Researcher: The target is 2-amino-4-hydroxy-6-hydroxymethyldihydropteridine diphosphokinase from Synechococcales.

Target sequence: MPLCRKTSAVALGSNLGDSLELLSTAAQALQQLAAAGSFRCSPLFRTAPVGGPVDQPDFINAVVLLDWQDTPEQLLQQLQQLEAAAGRQRLIANGPRSLDLDLLWCGMEQRCSAFLELPHPRLAQRRFVLQPLAALDPTLVPPGQGLSVSALLARVEQLGEEPPPEQLQFPHSWPG

Starting minibinder: RRKPKVIVIKLPEDVDDEEFKNKNLIFISRKDGYAVAFGNYFYEFKNLEELIEIAEKFKEKKKLYKIFKKLIELLKKQ

Predicted complex (target, then binder):
């Protein structure tokens, strides 16, 4: 039986190691995981870290849209395997992650467990998620939000709690 | 430079073992070697010879082994 396609969003971030290479690898893997013709990838953005260790490097962020034909749990498992397989640099003291992949939503699926929360509970409050989404489709209404990405982004910008992400004019090969 | 950095291969529904059913094998080329992830397995390796050794561990899983042989052939062309 054919599986129902679930339009899904994945946030990508990296602030350690060769971030562009790690993000390009992740995006290329997501393109191959996506149902045929469904993969869309935002530009790259540089964002200042909010919280966490002092002197933490800036993040490079992007968002991918794709159709997924299996369960959200299986998609999360693929993201976790990709994080592991992309490699990690580990400082003995902290071992910060070189690649973060967050599942933002998977179709209209809802989850509320320690393993998985869908839609992601903080997506509407994160400029580093909303701004790449707006670059992809400002009229998109994320599941559970009731407002377009552009409206959500305007709301977060008015709060002034996060510095604006800087869209990178990178590189002729993004996402590769 | 034109080498694929990542290869994702969908495992067939009729793969020999339930842990691989409806899953993907993910192969990644990195600066310091390679990694492959599939089912509950994860291997890092440095060269084609090591990939062949990994594949031999799964020789009895005929359909998975065929996918490893495909991956080995892709790496030989690089």
């Amino acid at each position: 039986m054919p599986l129902c396609r679930k339009t899904s969003a994945v946030a990508l971030g990296s602030n350690l190691g060769d971030s562009l290479e790690l993000l390009s690898t992740a995006a290329q893997a997501l393109q191959q995981l996506a149902a045929a013709g469904s993969f869309r990838c935002s530009p790259l953005f540089r964002t200042a870290p909010v919280g966490g260790p002092v002197d933490q490097p800036d993040f490079i962020n992007a968002v991918v849209l794709l159709d997924w034909q299996d369960t959200p749990e299986q998609l999360l498992q693929q993201l976790q395997q990709l994080e592991a397989a992309a490699g990690r640099q580990r400082l003995i003291a902290n071992g910060p992650r070189s690649l973060d992949l967050d599942l933002l939503w998977c179709g209209m699926e809802q989850r509320c467990s320690a393993f998985l929360e869908l839609p992601h509970p903080r997506l509407a409050q994160r400029r580093f998620v909303l701004q790449p989404l707006a670059a992809l489709d400002p009229t998109l209404v994320p599941p559970g939000q009731g407002l377009s990405v552009s409206a959500l982004l305007a709301r977060v910008e008015q709060l002034g709690e996060e510095p604006p992400p800087e869209q990178l004019q990178f590189p002729h090969s993004w996402p590769g | 430079r034109r080498k694929p950095k990542v290869i994702v291969i969908k495992l067939p529904e009729d793969v020999d073992d339930e842990e691989f059913k409806n899953k993907n094998l993910i192969f990644i080329s990195r600066k310091d070697g390679y990694a492959v992830a599939f089912g509950n397995y994860f291997y890092e390796f440095k060269n084609l010879e090591e990939l062949i050794e990994i594949a031999e561990k799964f020789k009895e899983k005929k359909k998975l082994y065929k996918i490893f042989k495909k991956l080995i052939e892709l790496l030989k062309k690089q």

Modeller: Every structure and binding outcome here is a computational prediction, not a measurement.

Researcher: With the starting binder as the template, what does p.Ile7Thr do?

Modeller: It ranks lower. Binder Ile7, in strand 1, only grazes target Gln32, so that contact hardly explains why the variant has no reliable pose.

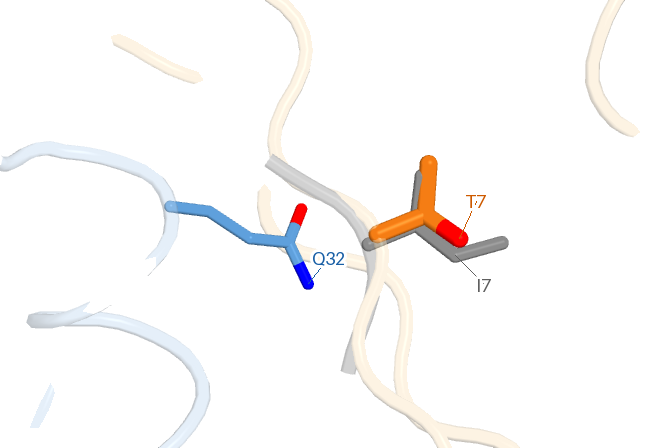
The p.Ile7Thr edit, with the old side chain gray, the new one orange and target Gln32 blue. Each close-up shows one of several predicted models, with close polar atoms joined by dashes; only those that persist from model to model count as bonds in the text.

Researcher: And p.Ile7Thr + p.Leu25Ile?

Modeller: That ranks far lower, again without a dependable pose. Binder Leu25, in strand 2, has no lasting target contact, so branching nearer the backbone might disturb the binder's own packing.

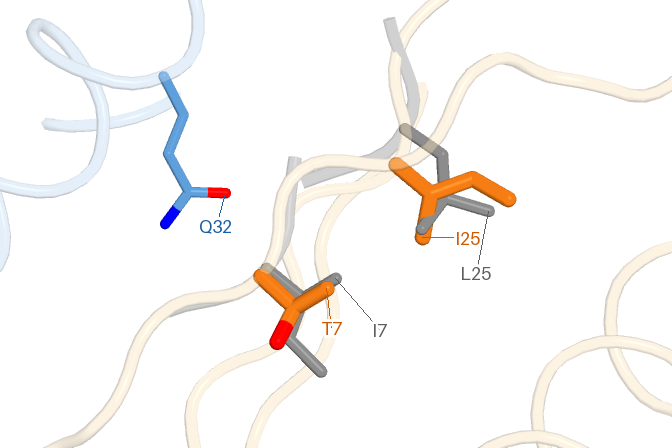
The p.Ile7Thr + p.Leu25Ile edits, with target Gln32.

Researcher: What about p.Arg30Gln + p.Lys31Leu?

Modeller: It is predicted to diminish binding sharply. Binder Arg30, in strand 2, hydrogen-bonds to the backbone of target Ala85 and rests against target Gly87, while binder loop residue Lys31 forms a salt bridge with target Asp18. The variant cannot be placed confidently, plausibly because it gives up these long, positive side chains.

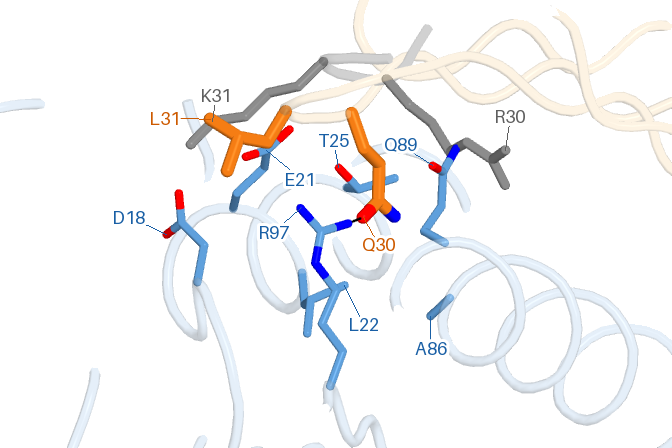
The p.Arg30Gln + p.Lys31Leu edits, with target residues including Asp18, Glu21, Leu22 and Thr25.

Researcher: How does p.Pro4Ile + p.Asp16Glu + p.Ala37Leu + p.Phe42Thr fare?

Modeller: It outperforms the template in silico and replaces it. In binder strand 3, Ala37 just brushes target Gln81, whereas the larger Leu37 nestles against target Gln81 and Ala85. In strand 4, Phe42 covers target Ala84 and Ala85, while Thr42 only skims target Gln81. Binder loop positions 4 and 16 make no stable contact either way, and binder Val8 loses target Ala29. Leucine may fill the interface better, but its effect is not isolated.

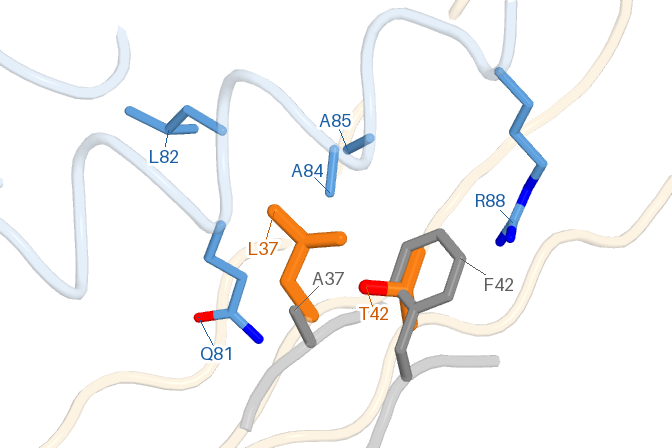
The p.Ala37Leu + p.Phe42Thr edits, with target Gln81, Leu82, Ala84, Ala85 and Arg88.

Researcher: On that template, what about p.Ile7Thr + p.Ile67Val?

Modeller: The pair is expected to hurt, and its pose is uncertain. Binder Ile7 scarcely meets target Gln32, and binder Ile67, in helix 2, has no steady partner on the target, so contacts explain little.

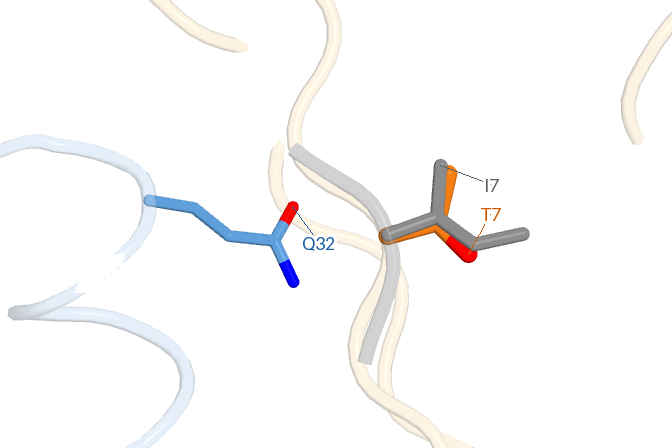
The p.Ile7Thr edit, with target Gln32.

Researcher: And p.Val6Ser + p.Lys31Ile?

Modeller: This underperforms in silico. Binder Val6, in strand 1, lies against target Thr25, Gln28 and Ala29, with a backbone hydrogen bond to Gln32. Binder Lys31 pairs with target Asp18 and touches Glu21. The variant docks differently, with Ser6 hydrogen-bonding to target Gln78 and Gln81, and Ile31 meeting target Gln69. Losing a hydrophobic anchor and a salt bridge together probably undermines the original pose.

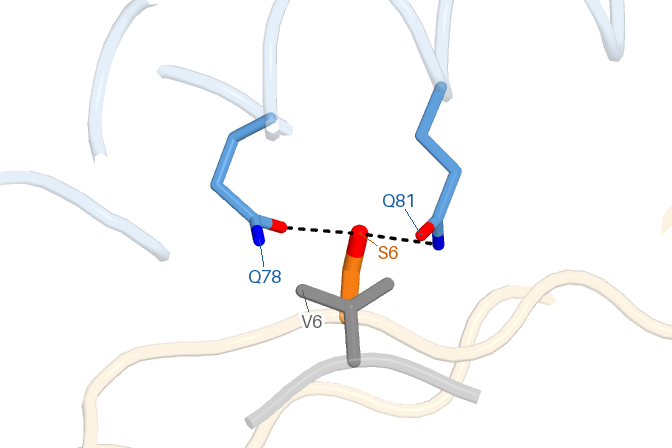
The p.Val6Ser edit, with the old binder overlaid on the new pose beside target Gln78 and Gln81.

Researcher: What does p.Arg1Ala + p.Lys5Val do?

Modeller: It is predicted to be deleterious. Of these binder loop residues, only Lys5 brushes the target, at Glu21 and Gln28, and neither replacement holds a contact. The pose shifts, perhaps because there is less positive charge near an acidic patch.

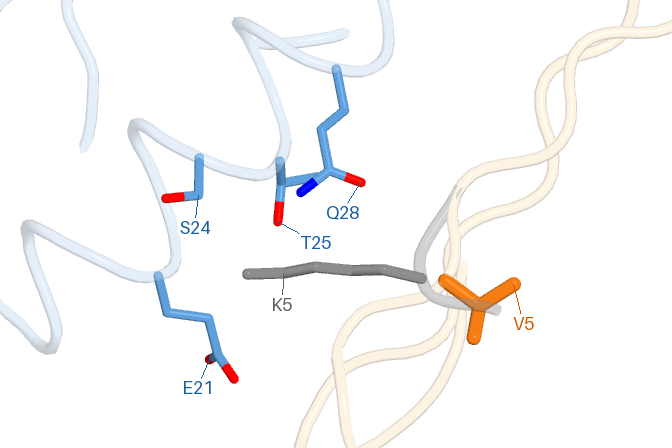
The p.Lys5Val edit, with target Glu21, Ser24, Thr25 and Gln28.

Researcher: And p.Phe68Leu?

Modeller: It ranks lower. Neither side chain at this site in binder helix 2 engages the target, yet the pose moves. The aromatic ring may support the binder's fold.

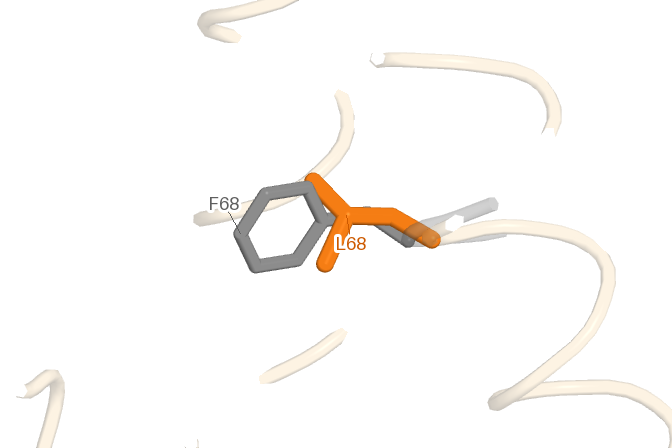
The p.Phe68Leu edit, with no target residue close enough to draw.

Researcher: How about p.Ile26Val + p.Ser29Asn?

Modeller: Binding is predicted to diminish. In binder strand 2, Ile26 lightly touches target Leu33, Gln78 and Leu82, but the shorter Val26 reaches only Gln78. Binder Asn29 lacks serine's faint contact with target Glu21, and binder Ile28 comes off target Thr25. Looser packing is a plausible cause.

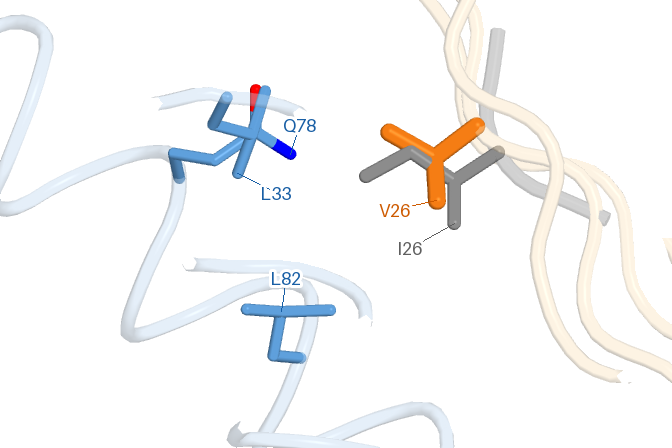
The p.Ile26Val edit, with target Leu33, Gln78 and Leu82.

Researcher: What happens with p.Lys5His + p.Val8Glu + p.Phe38Asn + p.Glu44Phe?

Modeller: It is expected to hurt badly, and no trustworthy pose emerges. Binder Val8, in strand 1, sits against target Gln32 and Leu33 and makes a backbone hydrogen bond to Gln32. A charge there would probably be costly to bury, though the edits cannot be separated. Binder Lys5 grazes target Glu21 and Gln28, binder Phe38 grazes target Gln81, and binder Glu44 has no stable contact.

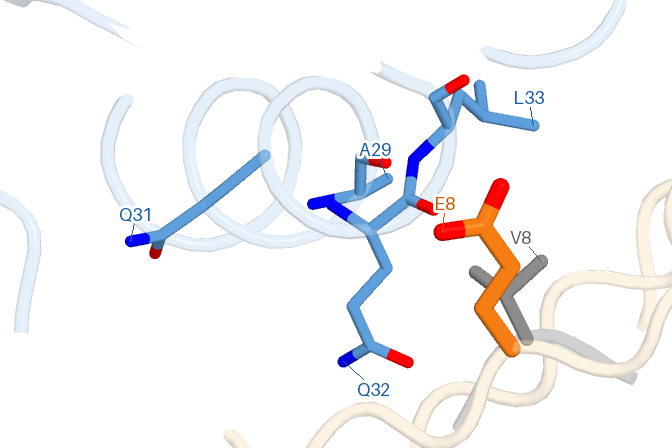
The p.Val8Glu edit, overlaid on the earlier pose beside target Ala29, Gln31, Gln32 and Leu33.

Researcher: And p.Phe38Gly?

Modeller: It is predicted to be neutral, so the template stays. Either residue in binder strand 3 only skims target Gln81, suggesting the ring adds little in this template. Binder Lys23 loses its hydrogen bond to target Gln77 without evident cost.

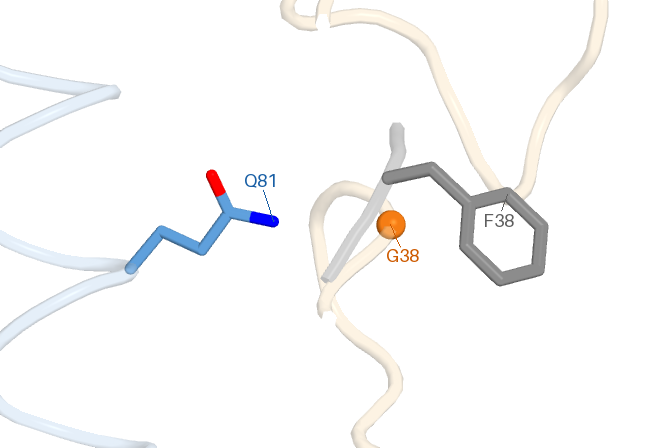
The p.Phe38Gly edit, with target Gln81.

Researcher: What about p.Ile7Thr + p.Glu44Ile?

Modeller: It is predicted to boost binding greatly and becomes the template. In binder strand 4, Ile44 settles onto target Ala85, where glutamate makes no lasting contact. Binder Thr7, like isoleucine, grazes target Gln32. Binder Ile26 gains packing with target Leu33, binder Arg30 with target Glu21, and binder Lys23 switches its hydrogen bond from target Gln77 to Gln74. Since p.Ile7Thr alone ranks lower on the starting binder, a hydrophobic partner for alanine's methyl group is the likelier explanation, although no variant isolates p.Glu44Ile.

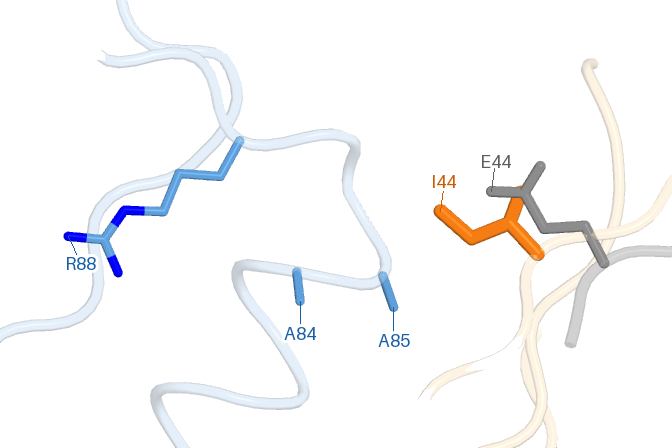
The p.Glu44Ile edit, with target Ala84, Ala85 and Arg88.

Researcher: And p.Phe45Ile?

Modeller: It ranks higher and is carried forward. Neither residue at this site in binder strand 4 holds a target contact, so the effect is presumably indirect. Binder Val8 gains packing with target Leu33, and binder Asp32 no longer sits near the like charge of target Glu21. Meanwhile, binder Lys23 and Thr42 lose target Gln74 and Ala84, respectively.

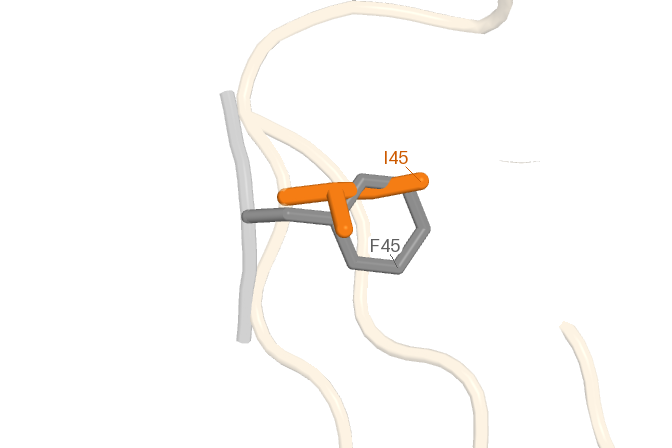
The p.Phe45Ile edit, with no target residue near enough to show.

Researcher: How does p.Glu19Asp + p.Ile67Val compare?

Modeller: It underperforms in silico. Binder loop position 19 and helix position 67 lack stable target contacts before and after, and binder Leu37 even gains packing with target Ala85. The contacts do not explain the drop.

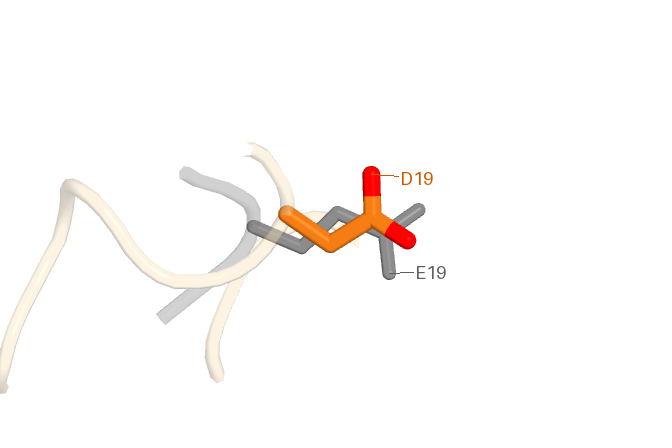
The p.Glu19Asp edit, with no target residue within drawing range.

Researcher: And p.Phe38Val?

Modeller: It is predicted to be strongly deleterious. Binder Phe38 has no steady contact in this template, and Val38 merely brushes target Gln81. However, binder Arg30 loses its packing with target Glu21 and Leu22 and its hydrogen bond to target Thr25. Glycine is tolerated here, albeit in an earlier template, so valine's branched shape may matter more than the missing ring.

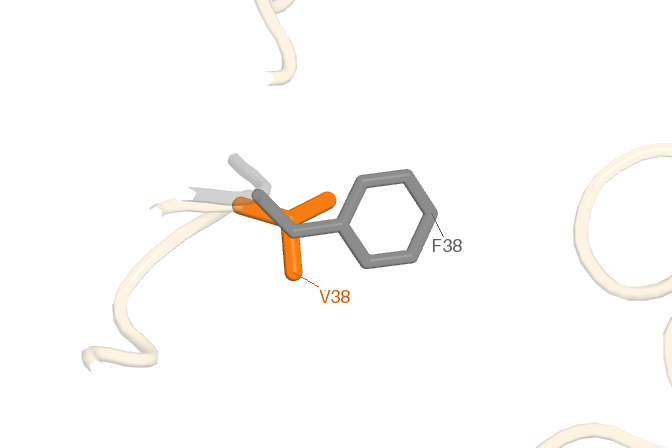
The p.Phe38Val edit, with no target residue close enough to draw.

Researcher: Which design ranks highest overall?

Modeller: The one carrying p.Pro4Ile + p.Ile7Thr + p.Asp16Glu + p.Ala37Leu + p.Phe42Thr + p.Glu44Ile + p.Phe45Ile. It ranks far above the start, with a confidently predicted interface.

Final sequence: RRKIKVTVIKLPEDVEDEEFKNKNLIFISRKDGYAVLFGNYTYIIKNLEELIEIAEKFKEKKKLYKIFKKLIELLKKQ

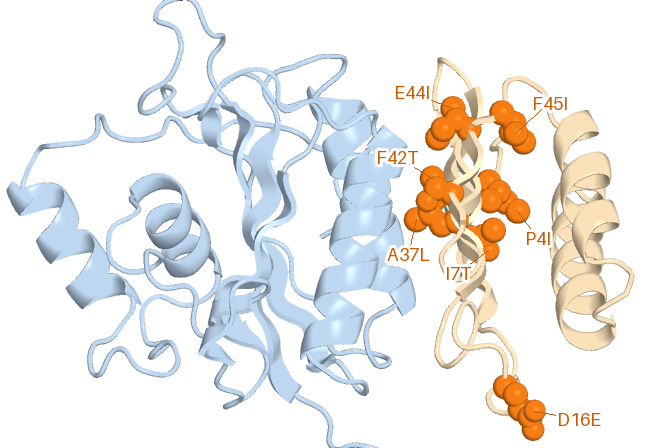
The final complex, with the target pale blue, the binder pale orange and side chains that differ from the start as orange spheres.

Researcher: What does this target want from a binder?

Modeller: The predictions favor strands that lay hydrophobic side chains across the target's helices. Binder Val6, Val8, Ile26 and Ile28 cover the patch around target Thr25, Ala29 and Leu33. Binder Ala35, Leu37, Thr42 and Ile44 offer small or aliphatic groups to target Gln81, Leu82 and Ala85. Backbone hydrogen bonds secure target Gln32 and Gln81.

They also favor long, positive side chains at binder positions 30 and 31, near target Asp18 and Glu21. Away from the interface, they prefer binder Ile45 and Phe68. They argue against valine at binder position 38 and, judging from combined edits, against polar or charged residues at 6 and 8, a shorter side chain at 26, and removing the charges at 30 and 31.